Side-chain swaps in a nanobody against a Streptomyces glyoxalase

The target is a glyoxalase from Streptomyces lydicus, possibly a single domain of it: MTVLKTYARLWTEDLDRALPLLQQLTGAQLDLRLAFQDVELAALGNFLVIAGPAEERAKYAHASATVVVEDLDDLQTTLKAADATVTTPATAGPTGRFLYARHVDGAEIEYVEWAPELRRRLLGR

The starting design is a 115-residue nanobody: QVQLVESGGALVQPGGSLRLSCAASGFPVSEATVRWYRQAPGKEREWVAGMSYVGGYKSYEDSVKGRFTISRDDARNTVYLQMNSLKPEDTAVYYCNVVTEGRYWGQGTQVTVSS

Folding the sequences together gives this model.
């Protein structure tokens, strides 16, 4: 099991208002910009910015981070051995497969396995 | 310059079918998230369907699942919404939306489902 990338989640009404400061602070290029249902998502540096109407983005507020892993099944095995609870089972999403888990300390994290082509494009491997 | 032009809206009877088109220019649709929204009179615009450029992942609002299908034709640079089993509550102006480096909207096409 290998963590490939970690994103801190941020929530905003409008991506275009939020991104300039983050670009300045990180010096990074945008990894991804896409939409899912009624929200927009942008991954930049180690931030995942979730934008949209308040009720829509609130659906994502329960998790503090998005963590990209090499193998979601291996990750789930490790989480269960550490007594974490899978709160959303592994399912298909816009960038690959994802699940949500709550760790024993109460932290809730989205874990993502990127589709292979996306992983290669963003990480070169 | 990004432009989106919807077409295909019409008056149809309940149970009927329509296919909406969204002709895009200024960017390839294969590199954008594409979405359909609709707005009924007196209501807020609501998300209906979306298609990711990564893996072609499709998603739908619950009330249209099984009846509506989003698709795209990369050669024609056009996005479609196939609407089957239409109901009066599907009456709305339908808008094409894309997210690339920015967010862009079409001008809308009217769908009316009525006897």
């Amino acid at each position: 099991m290998t963590v490939l990338k970690t994103y801190a989640r941020l929530w905003t009404e409008d991506l275009d208002r939020a991104l300039p400061l983050l670009q300045q602070l990180t010096g990074a290029q945008l990894d991804l910009r896409l939409a899912f249902q009624d929200v927009e998502l942008a991954a930049l540096g180690n931030f995942l910015v979730i934008a949209g109407p308040a009720e829509e983005r609130a659906k994502y507020a329960h998790a503090s981070a998005t963590v990209v892993v090499e193998d979601l099944d291996d990750l789930q095995t490790t989480l269960k051995a550490a007594d974490a609870t899978v709160t959303t089972p592994a399912t298909a999403g816009p960038t690959g497969r994802f699940l949500y888990a709550r760790h024993v300390d109460g932290a809730e994290i989205e874990y993502v396995e990127w589709a292979p082509e996306l992983r290669r494009r963003l990480l070169g491997r | 310059q990004v432009q989106l032009v919807e077409s295909g809206g019409a008056l149809v009877q309940p149970g009927g079918s329509l296919r909406l088109s969204c002709a895009a220019s200024g960017f390839p649709v294969s590199e954008a998230t594409v979405r359909w929204y609709r707005q009924a009179p007196g209501k807020e615009r609501e998300w209906v369907a979306g298609m990711s450029y990564v893996g072609g992942y499709k998603s739908y609002e619950d009330s249209v699942k099984g009846r509506f299908t989003i698709s795209r034709d990369d050669a024609r640079n056009t996005v479609y919404l196939q609407m089957n089993s239409l109901k009066p509550e599907d009456t709305a102006v339908y808008y094409c939306n894309v997210v690339t480096e920015g967010r862009y909207w079409g001008q809308g096409t009217q769908v009316t489902v009525s006897s």

Numbering runs sequentially along each chain, not by an antibody scheme. All structures here are computer models, and all binding outcomes are predicted from them, not measured.

The nanobody sits along the target stretch from Arg33 to Glu40. In CDR1, Thr33 and Arg35 hydrogen-bond to the backbone of target Ala35 and Gln37, respectively, while framework Tyr37 and Trp47 meet target Asp38. In CDR2, Ser52, Val54 and Tyr57 cover the target loop from Ala92 to Thr95. In CDR3, Val99 rests on the target's strands, Glu101 hydrogen-bonds through its backbone to target Arg33, and Arg103 forms salt bridges with target Asp14 and Glu40.

Trial 1. Swapped into the starting design, Y57F boosts predicted binding. Phenylalanine lies against target Phe36, Ala92, Gly93 and Pro94, just as tyrosine does. The contacts do not explain the gain, though this largely nonpolar patch may suit a ring without a hydroxyl. The variant becomes the current lead.

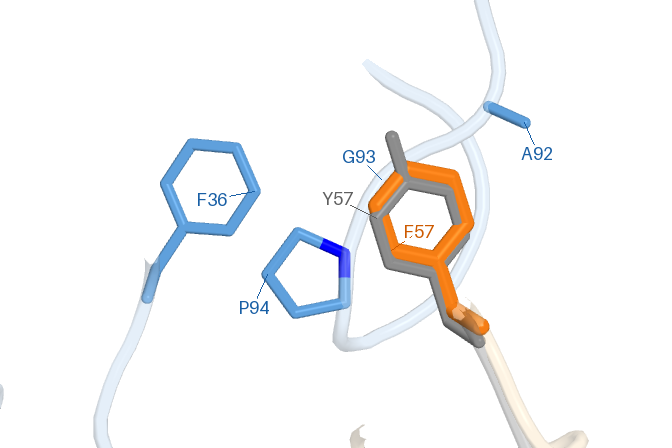
Y57F beside target Phe36, Ala92, Gly93 and Pro94, with the old side chain gray, the new one orange and target residues blue. Dashes in these pictures mark polar contacts in a single prediction; the text follows the consensus of the predictions, so the two can differ.

Trial 2. Relative to the current lead, Y53H makes the modelled interaction far weaker. Binder Tyr53 hydrogen-bonds to target Arg121, which the shorter histidine only grazes. Neighbouring Val54 also trades target Leu118 for Pro94, suggesting that the tyrosine helps position CDR2. Tyrosine stays.

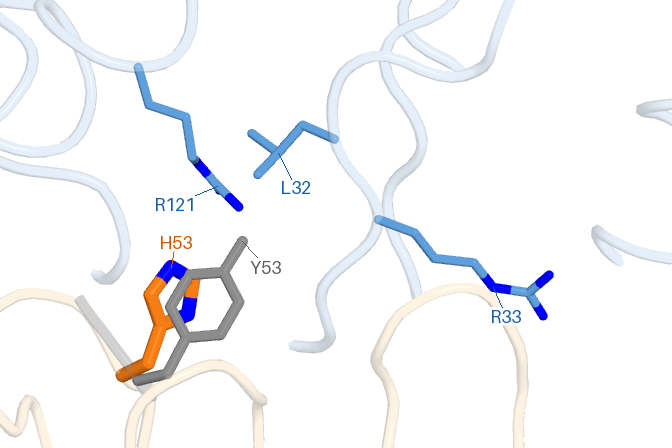
Y53H with target Leu32, Arg33 and Arg121.

Trial 3. The variant with T33S and V54P behaves in the model as a severely compromised binder. In the lead, Thr33 hydrogen-bonds to target Ala35, and Val54 rests on target Thr95 and Leu118. The variant cannot be placed reliably, so its contacts are unknown and neither swap can be singled out. Both are dropped.

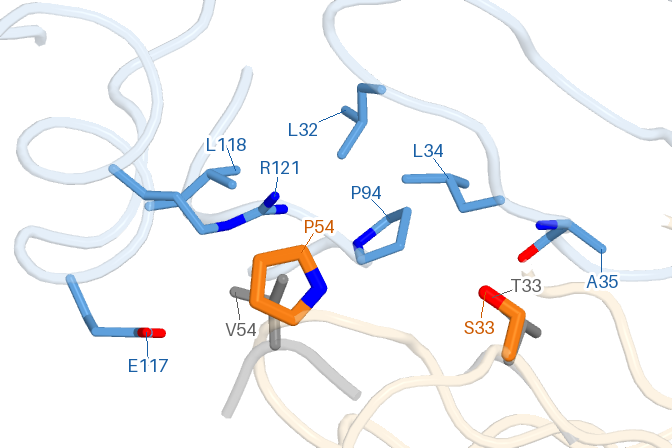
T33S and V54P laid onto the earlier pose, near target Leu34, Ala35, Pro94 and Leu118.

Trial 4. F57Y with G102L is predicted to render the binder less potent than the current lead. Binder Tyr57 covers the same patch as phenylalanine, and Leu102, like glycine, only brushes target Arg33. Undoing the first swap could account for the loss, though the leucine may contribute. Neither is kept.

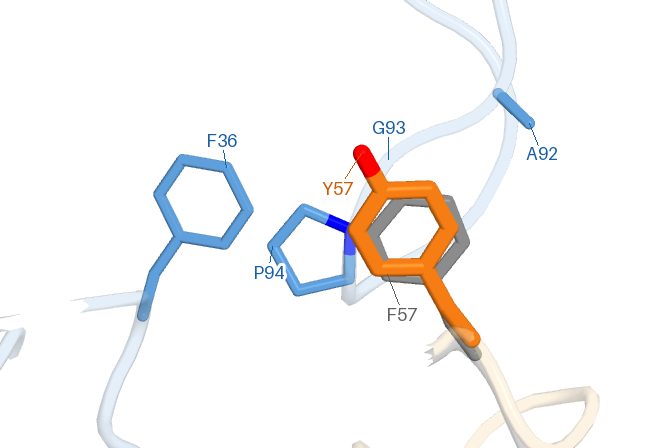
F57Y against target Phe36, Ala92, Gly93 and Pro94.

Trial 5. Introduced together, Y53V and F57Q sharply impair predicted binding. Binder Val53 cannot make the hydrogen bond to target Arg121, and Gln57 retains only target Ala92 from the ring's patch. Binder Ser52 also lets go of target Pro94, and Val54 of target Leu118. CDR2 seems to loosen broadly, with each swap's share unknown. The lead stands.

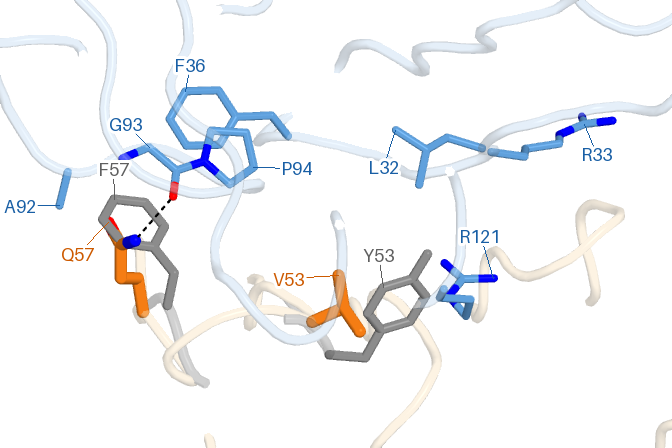
Y53V and F57Q with target Phe36, Ala92, Pro94 and Arg121.

Trial 6. V54P alone makes the computed interaction far weaker than the lead's. Proline keeps valine's contact with target Leu118 but loses Thr95. Binder Ser52 moves its hydrogen bond from the backbone of target Pro94 to that of Ala35, and binder Arg103 fits less closely against target Glu40. In this background, proline may leave too little hold on the target loop. Valine stays.

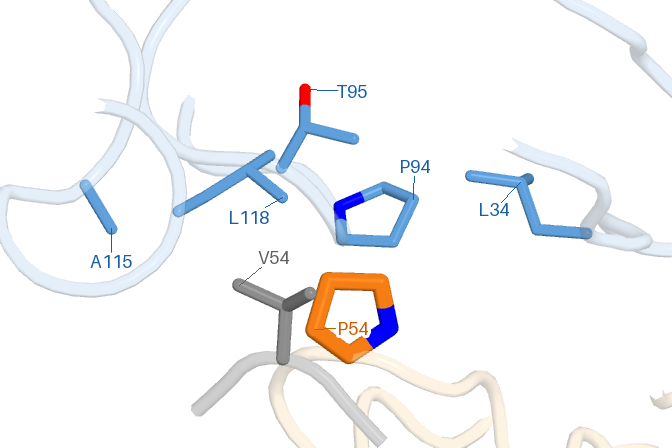
V54P among target Leu34, Pro94, Thr95, Ala115 and Leu118.

Trial 7. Variant V54I is modelled as a binder about equivalent to the current lead. Isoleucine touches target Thr95 and Leu118 as valine does, and binder Tyr53 gains a hydrogen bond to the backbone of target Arg33. The extra carbon appears to fit without clear benefit and is not carried forward.

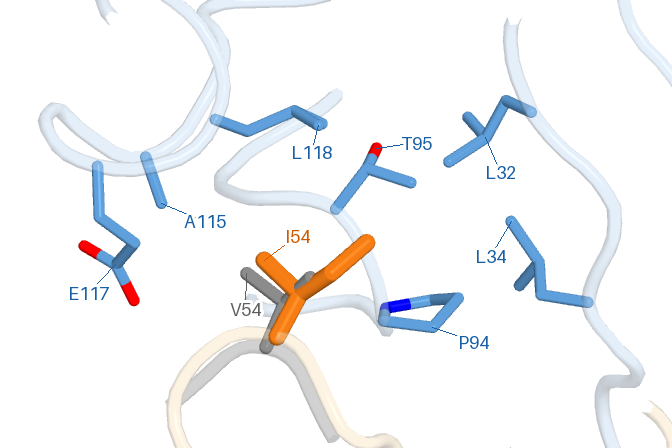
V54I near target Pro94, Thr95 and Leu118.

Trial 8. T33K with V99I is expected to leave the binder far less potent than the lead. Binder Thr33 and Val99 both sit against target Ala35, so larger side chains might crowd that strand. No dependable pose emerges to test this idea, and the swaps are not separated. Both are dropped.

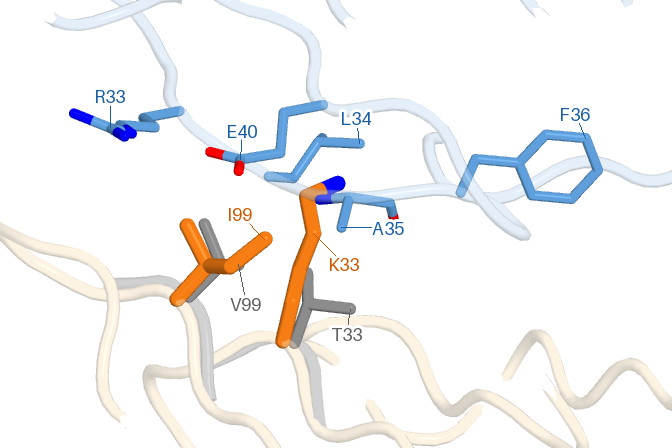
T33K and V99I laid onto the earlier pose, beside target Arg33, Leu34, Ala35 and Glu40.

Trial 9. Swapped into the current lead, T33S and G55L boost predicted binding. Binder Ser33 preserves the hydrogen bond to target Ala35 and adds contact with Leu34. Where glycine has no steady partner, Leu55 reaches target Pro94, Thr95 and Ala115. Binder Tyr53 gains contact with target Leu34 and a hydrogen bond to the Arg33 backbone, while Ser52 loses its bond to target Pro94 and Val54 leaves target Thr95. Nonpolar surface buried by leucine is a plausible cause, but this trial isolates neither swap. The pair enters the lead.

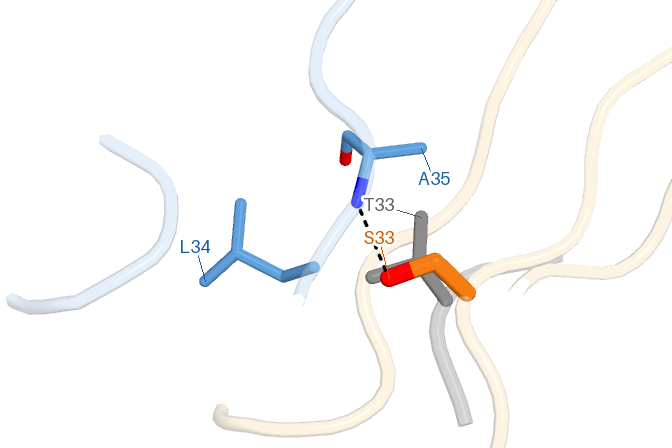
T33S beside target Leu34 and Ala35.

Trial 10. Relative to the new lead, F57M makes the predicted interaction neither clearly stronger nor weaker. Methionine gives up target Phe36 but still covers Ala92, Gly93 and Pro94. Nonpolar coverage of the loop may matter more than an aromatic ring. Phenylalanine stays.

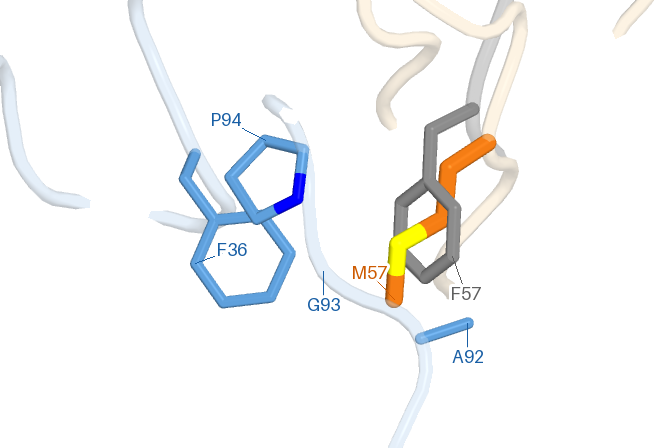
F57M with target Phe36, Ala92, Gly93 and Pro94.

Trial 11. Variant R35Y comes out of the modelling as a much poorer binder. Binder Arg35 lies along target Ala35 and hydrogen-bonds to the backbone of target Gln37. A rigid ring may be unable to copy that reach, although the variant's placement is too uncertain to tell. Arginine is retained.

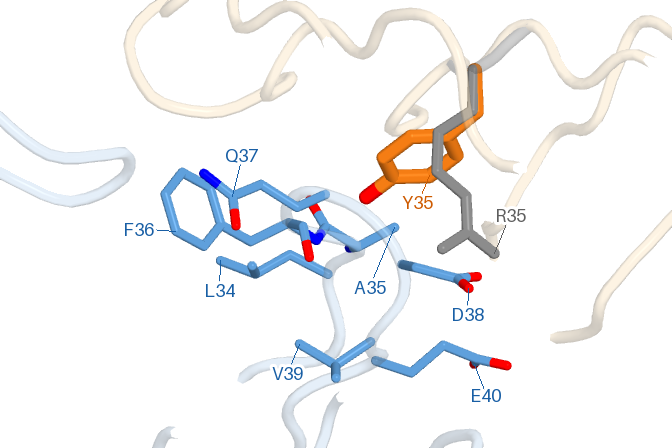
R35Y laid onto the earlier pose, along target Leu34 through Glu40.

Trial 12. E101M is predicted to leave the binder about as potent as the current lead. The hydrogen bond to target Arg33 survives, as expected for one made by the binder's backbone. A negative charge here seems dispensable, but the lead keeps glutamate.

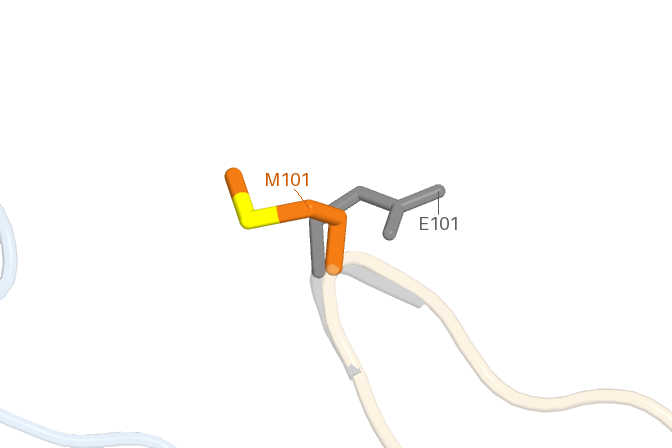
E101M, with no target residue close enough to be drawn.

Trial 13. Placed in the current lead, E101R greatly impairs predicted binding. No trustworthy pose shows whether the backbone bond to target Arg33 persists. Since neutral methionine is tolerated, the trouble may be added positive charge where target Arg33 and binder Arg103 already lie close together. The swap is dropped.

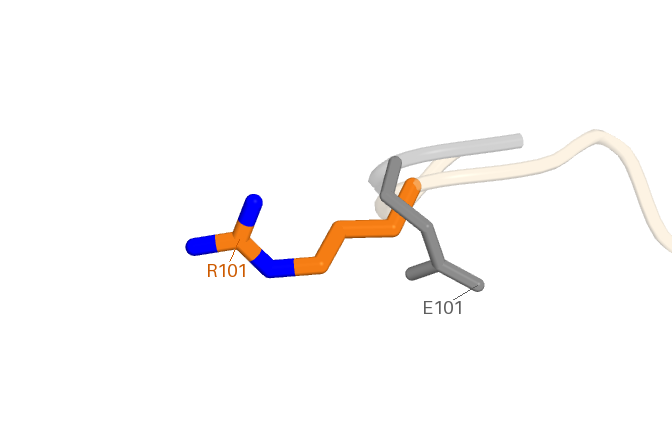
E101R laid onto the earlier pose, with no target residue near enough to draw.

Trial 14. Compared with the lead, L55F makes the modelled interaction weaker. The ring keeps leucine's partners and adds target Gly96. Meanwhile binder Tyr53 leaves target Arg33 and Leu34 for a hydrogen bond to Arg121. The bulkier ring may fit the loop less comfortably despite touching more of it. Leucine stays.

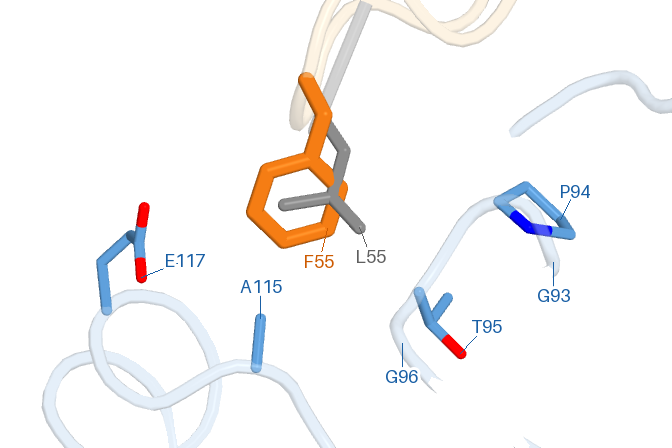
L55F near target Pro94, Thr95, Gly96 and Ala115.

Trial 15. Variant V54P, made from the current lead, behaves as an improved binder in the prediction. Proline retains valine's contact with target Leu118. Binder Ser52 gains a hydrogen bond to the backbone of target Ala35, while Tyr53 loses its contacts with target Arg33 and Leu34. Unlike in trial 6, valine has no contact with target Thr95 to forfeit, and binder Leu55 covers that residue. This variant differs from that of trial 3 only by G55L, so leucine appears to be what makes proline useful, perhaps holding the target loop while proline stiffens CDR2. The swap joins the lead.

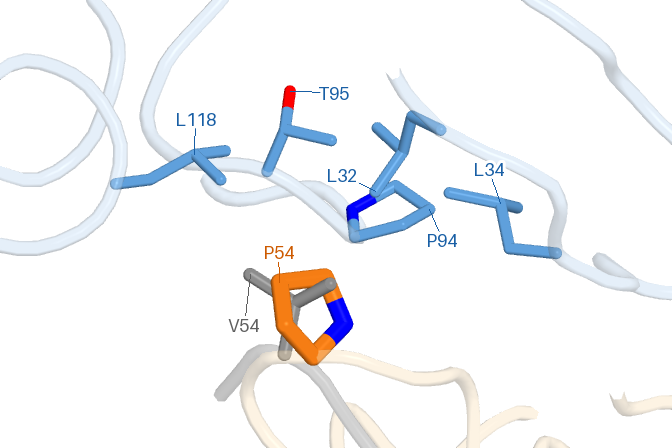
V54P with target Leu32, Leu34, Pro94, Thr95 and Leu118.

Trial 16. R103K is expected to leave binding about as strong as the new lead's. Lysine keeps the salt bridge to target Glu40 and loses the one to Asp14, but also avoids the like charge of target Arg33. Binder Val99 gains contact with target Leu34. These effects may cancel, and arginine stays.

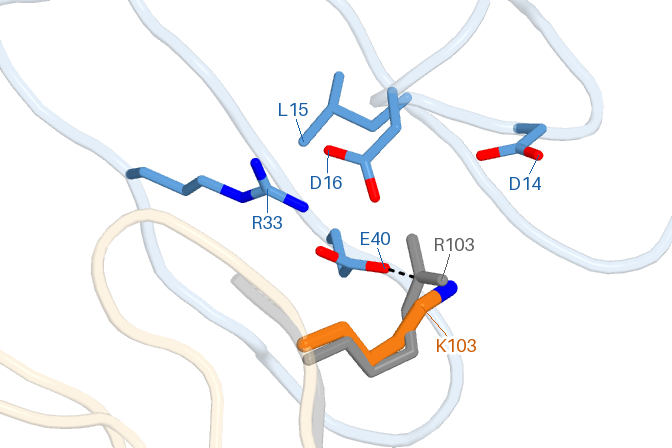
R103K near target Asp14, Arg33 and Glu40.

Trial 17. Swapped into the current lead, V99F severely impairs predicted binding. Valine nestles against target Arg33, Ala35 and Glu40, whereas phenylalanine lands at target Glu70 and Asp71 in a different pose. The binder also loses the links from its Ser33, Glu101 and Arg103 to target Leu34, Arg33 and Asp14, respectively. The ring is probably too large for the original site and is not kept.

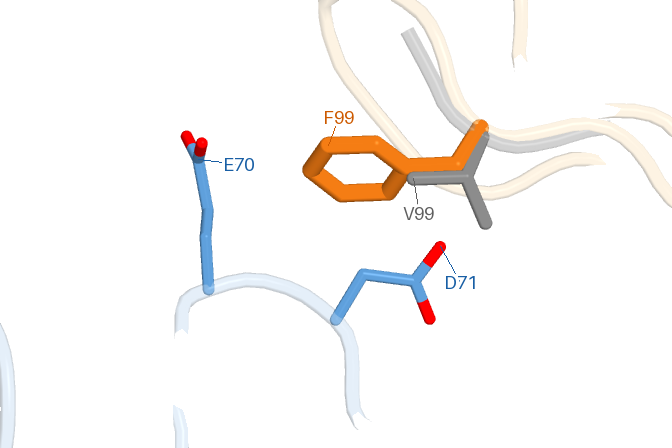
V99F beside target Glu70 and Asp71, with the old binder laid onto the new pose.

The best design comes from trial 15 and carries T33S, V54P, G55L and Y57F. Its interface is modelled with confidence, and it is predicted to bind far better than the start.

Its sequence is: QVQLVESGGALVQPGGSLRLSCAASGFPVSEASVRWYRQAPGKEREWVAGMSYPLGFKSYEDSVKGRFTISRDDARNTVYLQMNSLKPEDTAVYYCNVVTEGRYWGQGTQVTVSS

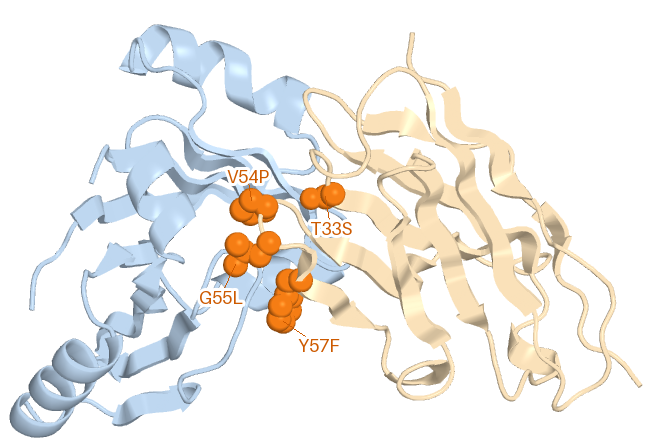
The final complex, with the target pale blue, the binder pale orange and side chains that differ from the start as orange spheres.

For this target, the predictions favor a binder that follows the strand around target Ala35 closely and covers the loop around target Pro94 with nonpolar side chains. Along the strand, that means compact binder residues, Ser33 or Thr33 and Val99, with Arg35 reaching the target backbone. Framework Tyr37 and Trp47 meet target Asp38, though neither is tested. Over the loop, the favored binder residues are Leu55 and either phenylalanine or methionine at 57, with Tyr53 retained. Binder position 54 accepts valine or isoleucine, and proline helps only in the design that also has Leu55. In CDR3, position 101 takes glutamate or methionine, and 103 takes arginine or lysine facing target Glu40.

The predictions disfavor aromatic replacements at binder positions 35, 55 and 99, histidine at 53, arginine at 101, and Pro54 next to Gly55. Binder Lys33, Val53, Gln57, Ile99 and Leu102 appear only in unfavorable pairs, so their individual effects remain uncertain.